Researcher: The target is a DUF4296 domain-containing protein from Hymenobacter.

Target sequence: MKRYSFRLLGWLSALSLLVAACQKPEEVPVPQQLIPRDKMVSLLIEMHLLEARTDAASLPTDSARALFRQQQKNVYWRYEVSDSAFVQSYRYYATHEKDLDDIYATVVDSLSLREARQQEPGSPPPHR

Starting binder: ELKIKLKVEGEDEELIRYLERAAELEEMPEMSARYVYHLAKKLNKNLRIELEIEDDDGNEYYFYFEYKKQ

Structure prediction before any mutation:
Amino acid sequence: MKRYSFRLLGWLSALSLLVAACQKPEEVPVPQQLIPRDKMVSLLIEMHLLEARTDAASLPTDSARALFRQQQKNVYWRYEVSDSAFVQSYRYYATHEKDLDDIYATVVDSLSLREARQQEPGSPPPHR
Amino acid sequence: ELKIKLKVEGEDEELIRYLERAAELEEMPEMSARYVYHLAKKLNKNLRIELEIEDDDGNEYYFYFEYKKQ
């Protein structure tokens, strides 16, 4: 996490003297297709498992990158989400740092670097 | 294509290697940086990550994660 939040407030102070109105929205808008937290956890687990499997395949970097990106699209397809929905949902949760921290705490609890290879990517979690 | 500059320091060599490898593959390497940061936190191990990303348009993005052992 960022530790140094030296006052980036100088710009805000100058602007508030001029207008005194809230010029910026307090929140990032909710994406049209916000991925629920539980599904974000599952997707992130899948992505980090895919990272580990791709590395274990011992491919040249260009081939490993192509394989990872191809398989990443398969993860999106299986979870019925788009690339853009994933990126937008991740960024939404990132602007709510406590939410993303909670998501990652769950991801880490569910994963071990040493055991990531033993979970098959074709075993989607049940959703209702 | 993305240009990525990664500096990672810490006491757990496996975490460092994981992030270095992930940064070679991912379009969103900040995802793995945050994952590794949370692993270090759970393990209570020192870790410092600086990640700079430059896109094809020349925009630069900077990410910083640091956990200090308690």
């Amino acid at each position: 996490m960022k530790r140094y939040s030296f006052r980036l407030l100088g710009w805000l102070s100058a602007l508030s003297l001029l207008v005194a109105a809230c010029q910026k929205p307090e929140e990032v808008p909710v994406p049209q297709q916000l991925i629920p937290r539980d599904k974000m956890v599952s997707l992130l687990i899948e992505m980090h498992l895919l990272e580990a499997r791709t590395d274990a395949a011992s491919l040249p970097t260009d081939s490993a990158r192509a394989l990872f990106r191809q398989q990443q699209k398969n993860v999106y397809w299986r979870y019925e989400v788009s690339d853009s929905a994933f990126v937008q949902s991740y960024r939404y949760y990132a602007t709510h740092e406590k939410d993303l921290d909670d998501i990652y705490a769950t991801v880490v609890d569910s994963l071990s670097l040493r055991e990531a290879r033993q979970q098959e990517p074709g075993s989607p979690p049940p959703h209702r | 294509e993305l240009k990525i500059k990664l500096k990672v320091e810490g006491e757990d060599e496996e975490l460092i290697r994981y992030l270095e490898r992930a940064a070679e593959l991912e379009e969103m390497p900040e995802m793995s940086a945050r994952y590794v940061y949370h692993l270090a936190k759970k393990l209570n191990k020192n870790l410092r990550i600086e990640l700079e990303i430059e896109d094809d348009d020349g925009n630069e993005y900077y990410f910083y994660f640091e956990y200090k052992k308690q």

Modeller: All structures and binding outcomes here are computed, not measured.

Researcher: Good or bad for binding: phenylalanine in place of the binder's Met31?

Modeller: Bad, by prediction. Methionine packs against target Leu44, Phe86 and Tyr90, and its backbone hydrogen-bonds to Tyr104. Phenylalanine keeps only Phe86 and Tyr90. Despite new hydrogen bonds elsewhere, a rigid ring seems to fit less well than a flexible chain.

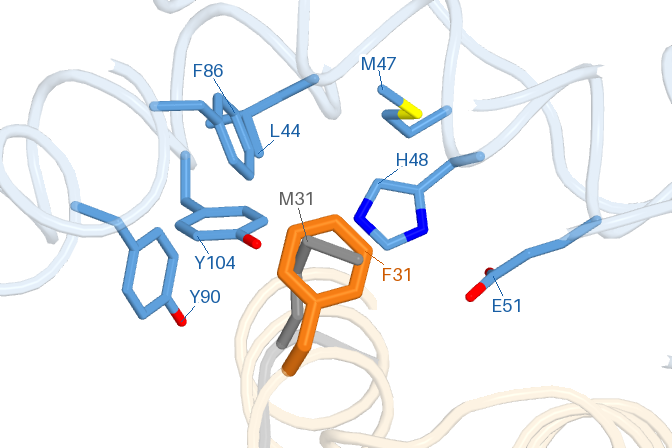
Phenylalanine in place of Met31 near target Leu44, Phe86 and Tyr90, with the old side chain gray, the new one orange and target residues blue. Dashes in these pictures mark polar contacts in a single prediction; the description keeps to bonds found in a majority of the models.

Researcher: Does methionine in place of Leu39 strengthen, weaken or preserve binding?

Modeller: Strengthens, by this estimate, so this variant becomes the incumbent, the best design so far. Both side chains rest on target Val108. Methionine may settle against it more easily, but the contacts show no difference.

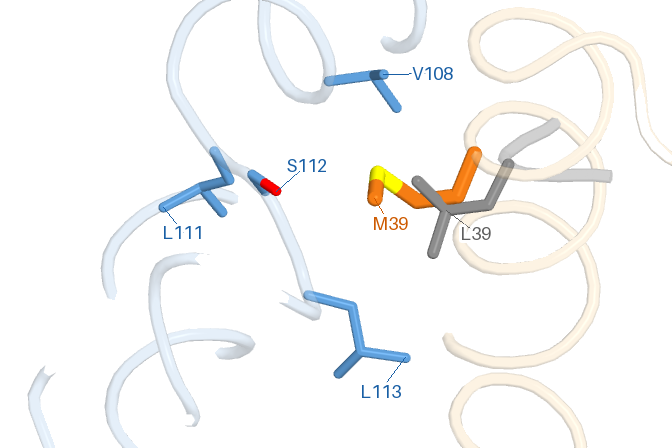
Methionine in place of Leu39, with target Val108, Leu111 and Ser112.

Researcher: Would isoleucine in place of Asp12, with aspartate in place of Glu24, be worth keeping?

Modeller: Not especially; predicted binding barely changes, and the incumbent stays. Position 12 has no lasting target contact either way. Position 24 hydrogen-bonds to target Arg65 through its backbone, which a shorter side chain still allows. The binder shifts, trading some contacts for others.

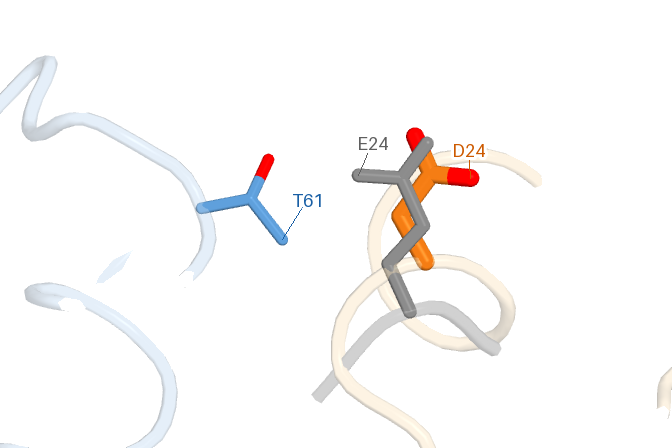
Aspartate in place of Glu24, with target Thr61.

Researcher: Would proline in place of Leu25, with valine in place of Tyr35, tighten or loosen the grip?

Modeller: Loosen it greatly, the prediction says. Proline gives up leucine's packing against target Thr54, Ala64 and Arg65, and a backbone hydrogen bond to Arg69. Valine retains target His48 and Tyr104 but loses Val107, Val108 and Leu111. The binder shifts, and either substitution could be responsible.

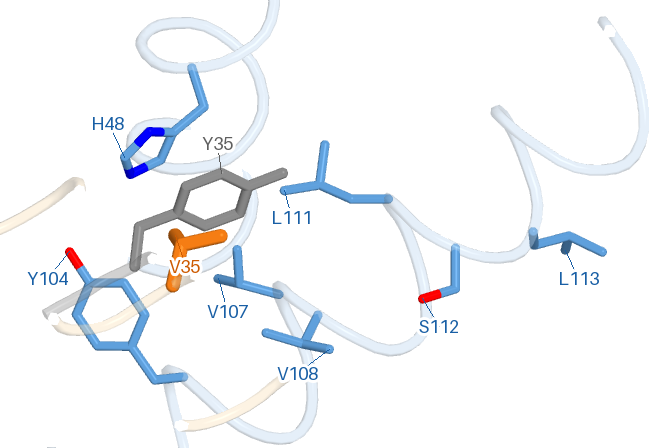
Valine in place of Tyr35, with target His48, Tyr104, Val107, Val108 and Leu111.

Researcher: Good or bad: tyrosine in place of Arg34, with glutamate in place of Tyr35?

Modeller: Very bad in the model, which finds no reliable binding position. The incumbent's Arg34 forms salt bridges with target Glu97 and Asp101, which tyrosine cannot do, and glutamate puts a charge where Tyr35 meets a largely hydrophobic surface. Both could hurt.

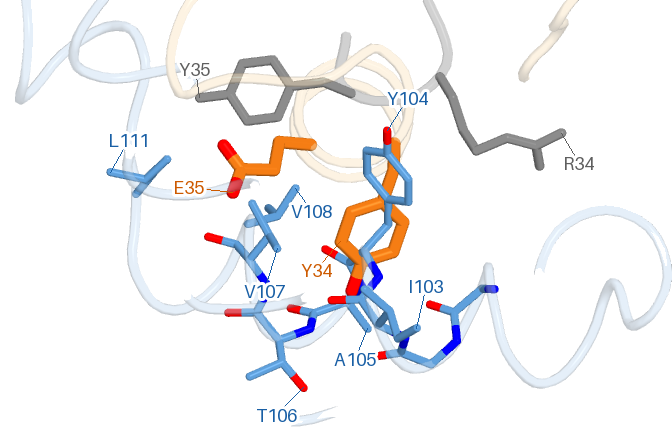
Tyrosine in place of Arg34 and glutamate in place of Tyr35, overlaid on the earlier pose beside target Asp101, Tyr104 and Val108.

Researcher: What is your estimate for leucine in place of Tyr35, with asparagine in place of Leu43?

Modeller: Predicted binding strengthens, and both enter the incumbent. Leucine keeps only target His48 and Tyr104 of tyrosine's partners, while position 43 has no stable target contact before or after. Binder Tyr18 trades its hydrogen bond to target His48 for one to Glu51, and gains packing against Ala52 and Asp55. That reseating may help, but neither substitution can take sole credit.

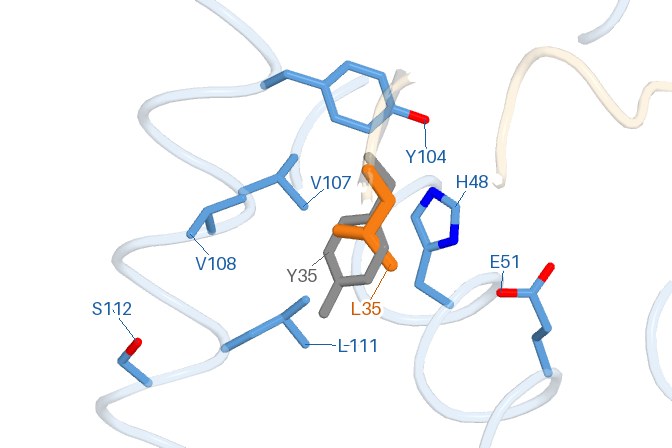
Leucine in place of Tyr35, with target His48, Glu51 and Tyr104.

Researcher: Is glutamine in place of Met31 worth adopting?

Modeller: Not really; computed binding is about level, so methionine stays. Glutamine keeps target Tyr90, loses His48 and Phe86, and adds a backbone hydrogen bond to Tyr104. The binder shifts and makes new polar contacts with target Thr61 and Arg65, which may compensate.

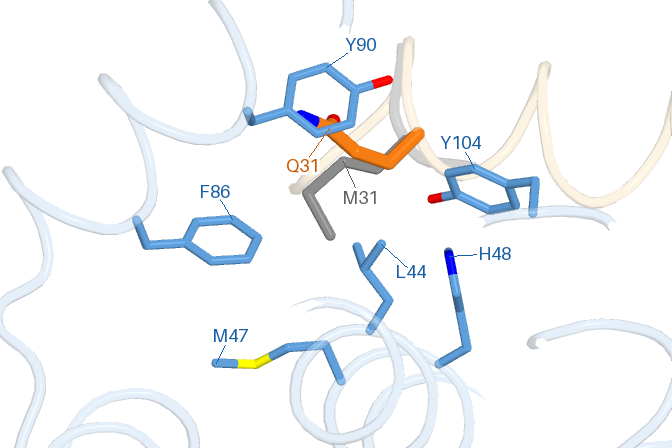
Glutamine in place of Met31, with target His48, Phe86, Tyr90 and Tyr104.

Researcher: Would valine in place of Ile4 tighten or loosen the grip?

Modeller: Loosen it sharply, by prediction. Neither residue, on the binder's first strand, makes lasting contact with the target. Binder Tyr18 loses target Ala52 and Asp55, and binder Met31 loses His48. The smaller side chain might disturb the fold, but the contacts don't explain so large a drop.

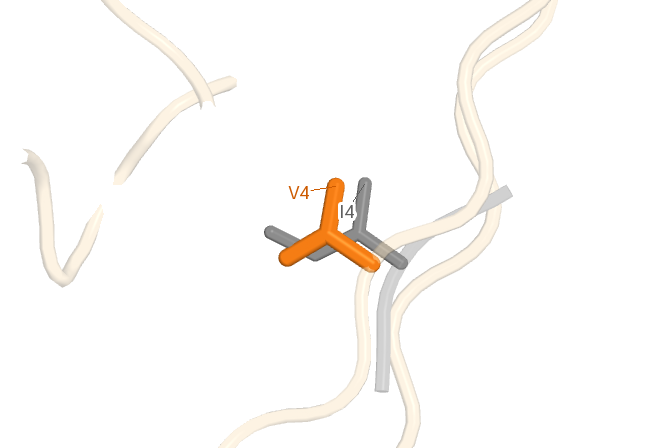
Valine in place of Ile4, with no target residue near enough to draw.

Researcher: Good or bad: methionine in place of His38?

Modeller: Bad, as modelled. Histidine hydrogen-bonds to target Asp101 and packs against both it and Tyr104. Methionine keeps only Tyr104, so losing the polar partner probably matters.

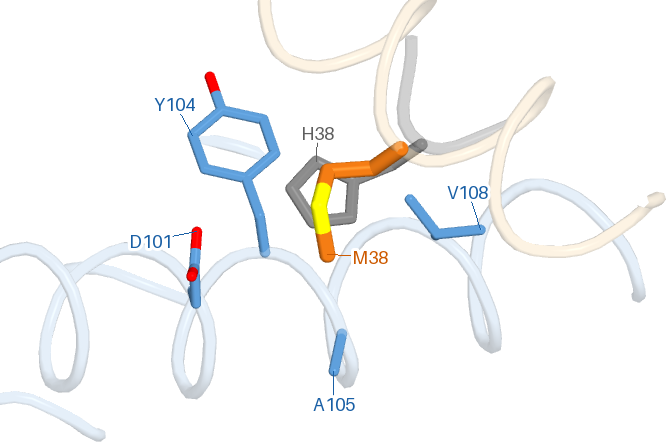
Methionine in place of His38, with target Asp101 and Tyr104.

Researcher: How do you expect histidine in place of Glu26, with lysine in place of Ser32, to affect binding?

Modeller: It weakens, by this estimate. On paper the pair looks attractive: it removes a negative charge near target Glu51 and turns serine's hydrogen bond to that residue into a salt bridge. But histidine loses the packing against target Glu51 and Phe68, merely grazing Arg65. The binder shifts, and its Tyr18 loses several contacts, which may outweigh the better charge pairing.

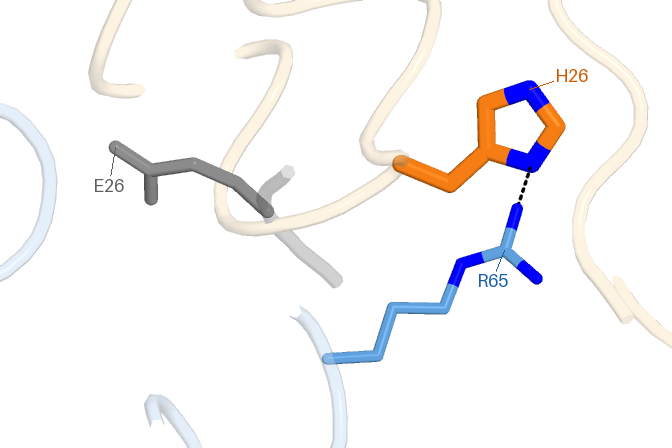
Histidine in place of Glu26 near target Arg65, with the old binder overlaid on the new pose.

Researcher: Would histidine in place of Arg34 be worth keeping?

Modeller: No, predicted binding declines steeply. Histidine still packs against target Leu100 and Tyr104, but the salt bridge to Asp101 disappears and the binder shifts. Arginine's reach and positive charge appear important.

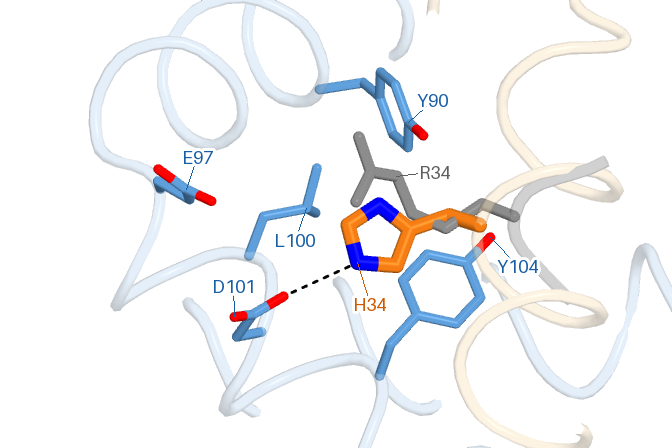
Histidine in place of Arg34, with target Leu100, Asp101 and Tyr104.

Researcher: Tighter or looser with glutamine in place of Met28?

Modeller: Much looser, in the model. From the loop between the binder's helices, methionine lies against target Val87, Tyr90 and Arg91. Glutamine only brushes Val87. It is similar in length, so the patch probably needs hydrophobic character.

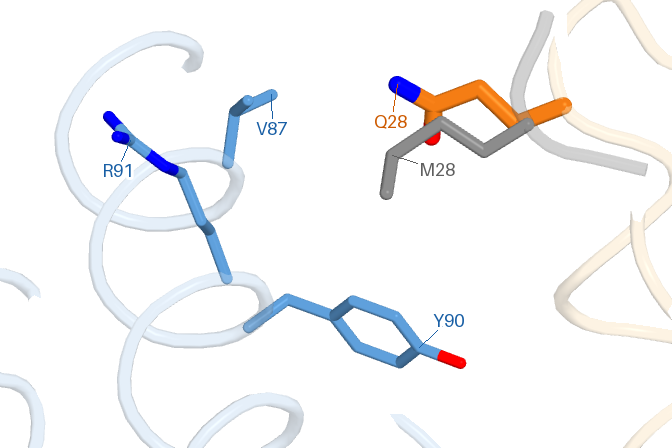
Glutamine in place of Met28, with target Val87, Tyr90 and Arg91.

Researcher: Good or bad: tyrosine in place of Arg21, with glutamine in place of Leu25?

Modeller: Bad, by prediction, although both touch more of the target. Tyrosine hydrogen-bonds to the backbone of target Thr54 and Asp55 but forfeits arginine's salt bridge to Asp55, which binder Arg17 takes up. Glutamine loses target Thr54, keeps Ala64 and adds Glu51, Arg65, Phe68 and Arg69. Burying polar groups may cost more than these contacts return, though the two effects can't be separated.

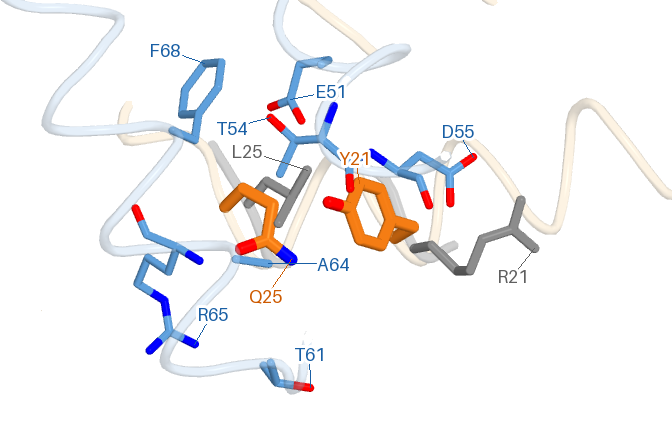
Glutamine in place of Leu25 and tyrosine in place of Arg21, with target Thr54, Asp55, Ala64, Arg65 and Phe68.

Researcher: Does glutamine in place of Leu35 strengthen, weaken or preserve binding?

Modeller: Weakens it drastically, by this estimate; no dependable binding arrangement emerges. Leucine packs against target His48 and Tyr104, and those rings apparently need a largely nonpolar neighbour.

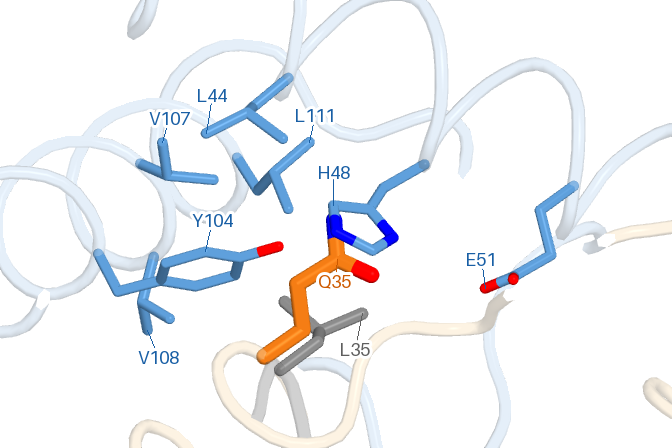
Glutamine in place of Leu35, overlaid on the earlier pose beside target His48 and Tyr104.

Researcher: Is alanine in place of Ser32 worth adopting?

Modeller: No, computed binding declines. Serine's hydroxyl hydrogen-bonds to target Glu51, whereas alanine hardly reaches Glu51 or His48. Binder Arg34 also loses its salt bridge to target Asp101. A small hydrogen-bond donor seems to suit this spot.

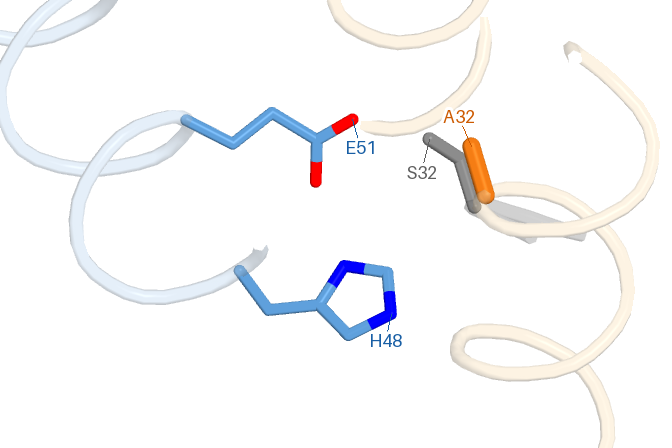
Alanine in place of Ser32, with target His48 and Glu51.

Researcher: Would arginine in place of His38 tighten or loosen the grip?

Modeller: Loosen it greatly, the model says. Arginine replaces the hydrogen bond to target Asp101 with a salt bridge and packs against Tyr104, Ala105 and Val108. Meanwhile binder Lys42 loses Val108, and binder Tyr18 and Leu25 lose contacts too. The longer side chain may crowd the site.

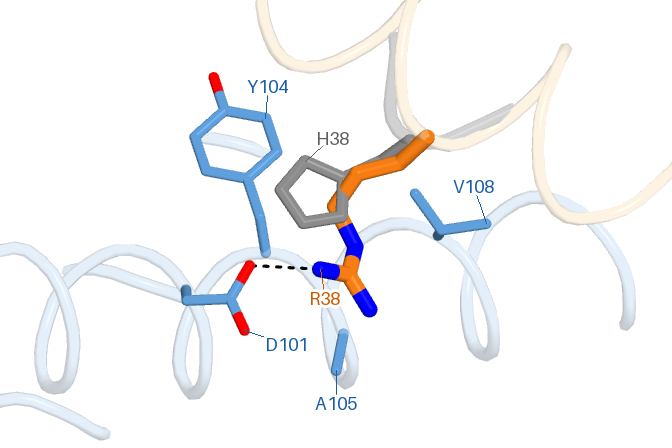
Arginine in place of His38, with target Asp101, Tyr104, Ala105 and Val108.

Researcher: Good or bad: valine in place of Ala22?

Modeller: Good, by prediction, and it joins the incumbent. Alanine touches only target Glu51, while valine also reaches Asp55, plausibly filling a small gap beside the binder's first helix. Binder Glu26 also stops packing against target Glu51, though the like charges remain close.

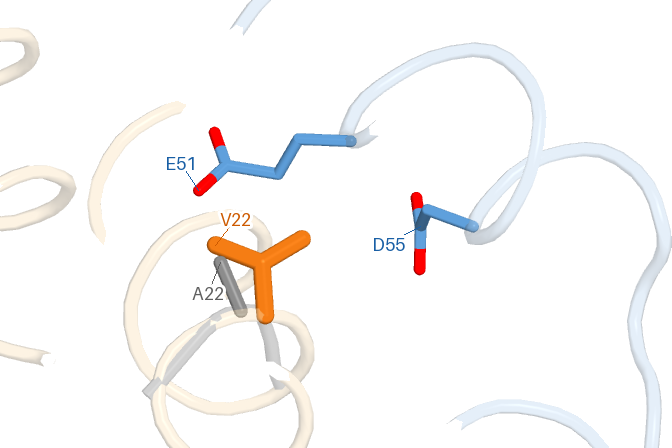
Valine in place of Ala22, with target Glu51 and Asp55.

Researcher: What is your estimate for phenylalanine in place of Met31, with glutamate in place of Leu35?

Modeller: Predicted binding weakens severely, and the binder docks differently. Phenylalanine gains target Leu44 and Met47 but loses Phe86. Glutamate hydrogen-bonds to target His48, yet loses Tyr104 and sits near Glu51, where repulsion is likely.

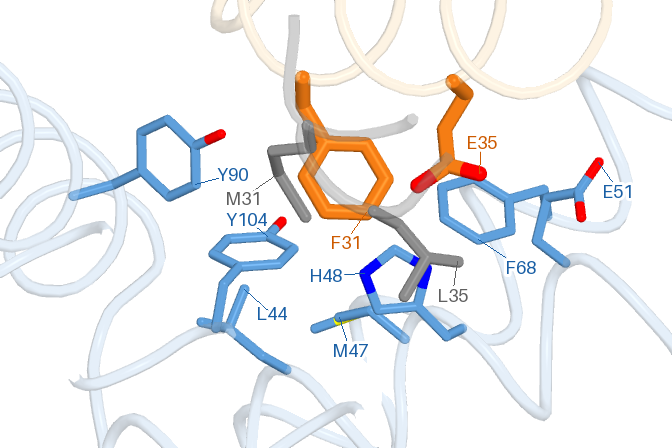
Phenylalanine in place of Met31 and glutamate in place of Leu35, with target Leu44, Met47, His48, Glu51, Tyr90 and Tyr104.

Researcher: Would phenylalanine in place of Met31 be worth keeping on its own in this incumbent?

Modeller: No, modelled binding declines, though less than with the pair, which implicates Glu35 in that larger loss. The ring keeps methionine's partners, target His48, Phe86 and Tyr90, and adds Leu44 and Met47. But binder Arg34 exchanges its salt bridge to target Asp101 for a hydrogen bond to Tyr90, so the bulk may unsettle neighbouring contacts.

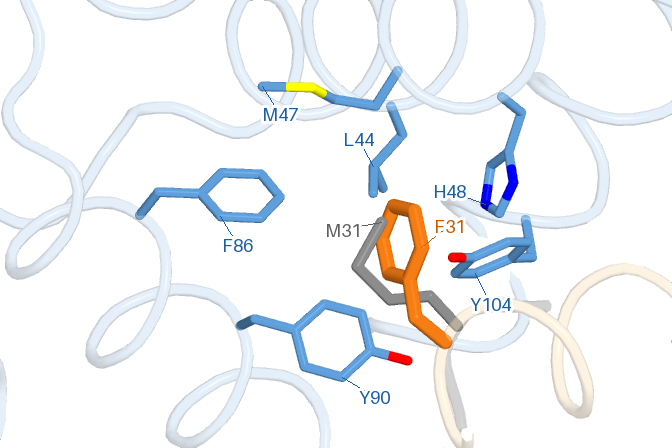
Phenylalanine in place of Met31, with target Leu44, Met47, His48, Phe86 and Tyr90.

Researcher: Which design comes out best?

Modeller: The one carrying Val22, Leu35, Met39 and Asn43. It is predicted to bind far better than the start, with a confidently modelled interface.

Its sequence: ELKIKLKVEGEDEELIRYLERVAELEEMPEMSARLVYHMAKKNNKNLRIELEIEDDDGNEYYFYFEYKKQ

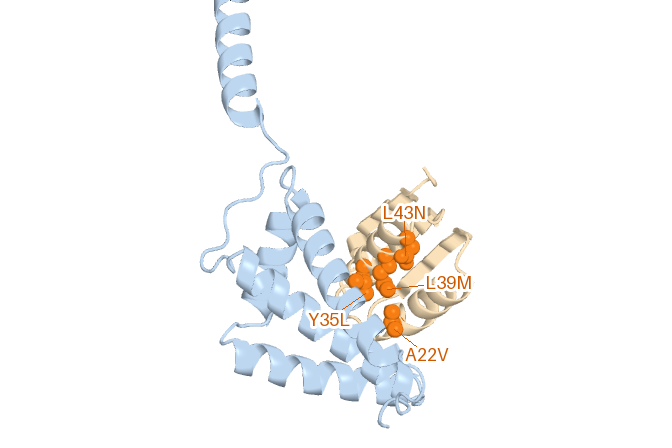
The final complex, with the target pale blue, the binder pale orange and side chains that differ from the start as orange spheres.

Researcher: What does this target want from a binder?

Modeller: The predictions favor nonpolar packing flanked by well-fitted polar contacts. Binder Met28 covers target Val87 and Tyr90, Leu35 meets His48 and Tyr104, and Met39 rests on Val108. Position 31, against target Phe86 and Tyr90, prefers a flexible chain: methionine serves, and glutamine is tolerated. On the first helix, binder Tyr18 and Val22 cover target Glu51 and Asp55, while Leu25 lies against Thr54, Ala64 and Phe68.

The target's acids are met by positive charges or hydrogen-bond donors: Asp55 by binder Arg21, Glu51 by Tyr18 and Ser32, Asp101 by Arg34 and His38, and Asp109 by Lys42. Target Arg65 and Arg69 pair with binder Glu24 and Glu27.

The predictions argue against glutamine at binder position 28, glutamine or glutamate at 35, phenylalanine at 31, replacing Ser32, Arg34 or His38 with the residues tried, and trimming Ile4, even though it lies outside the interface. They favor a snug fit that preserves neighbouring interactions over simply adding contacts or salt bridges.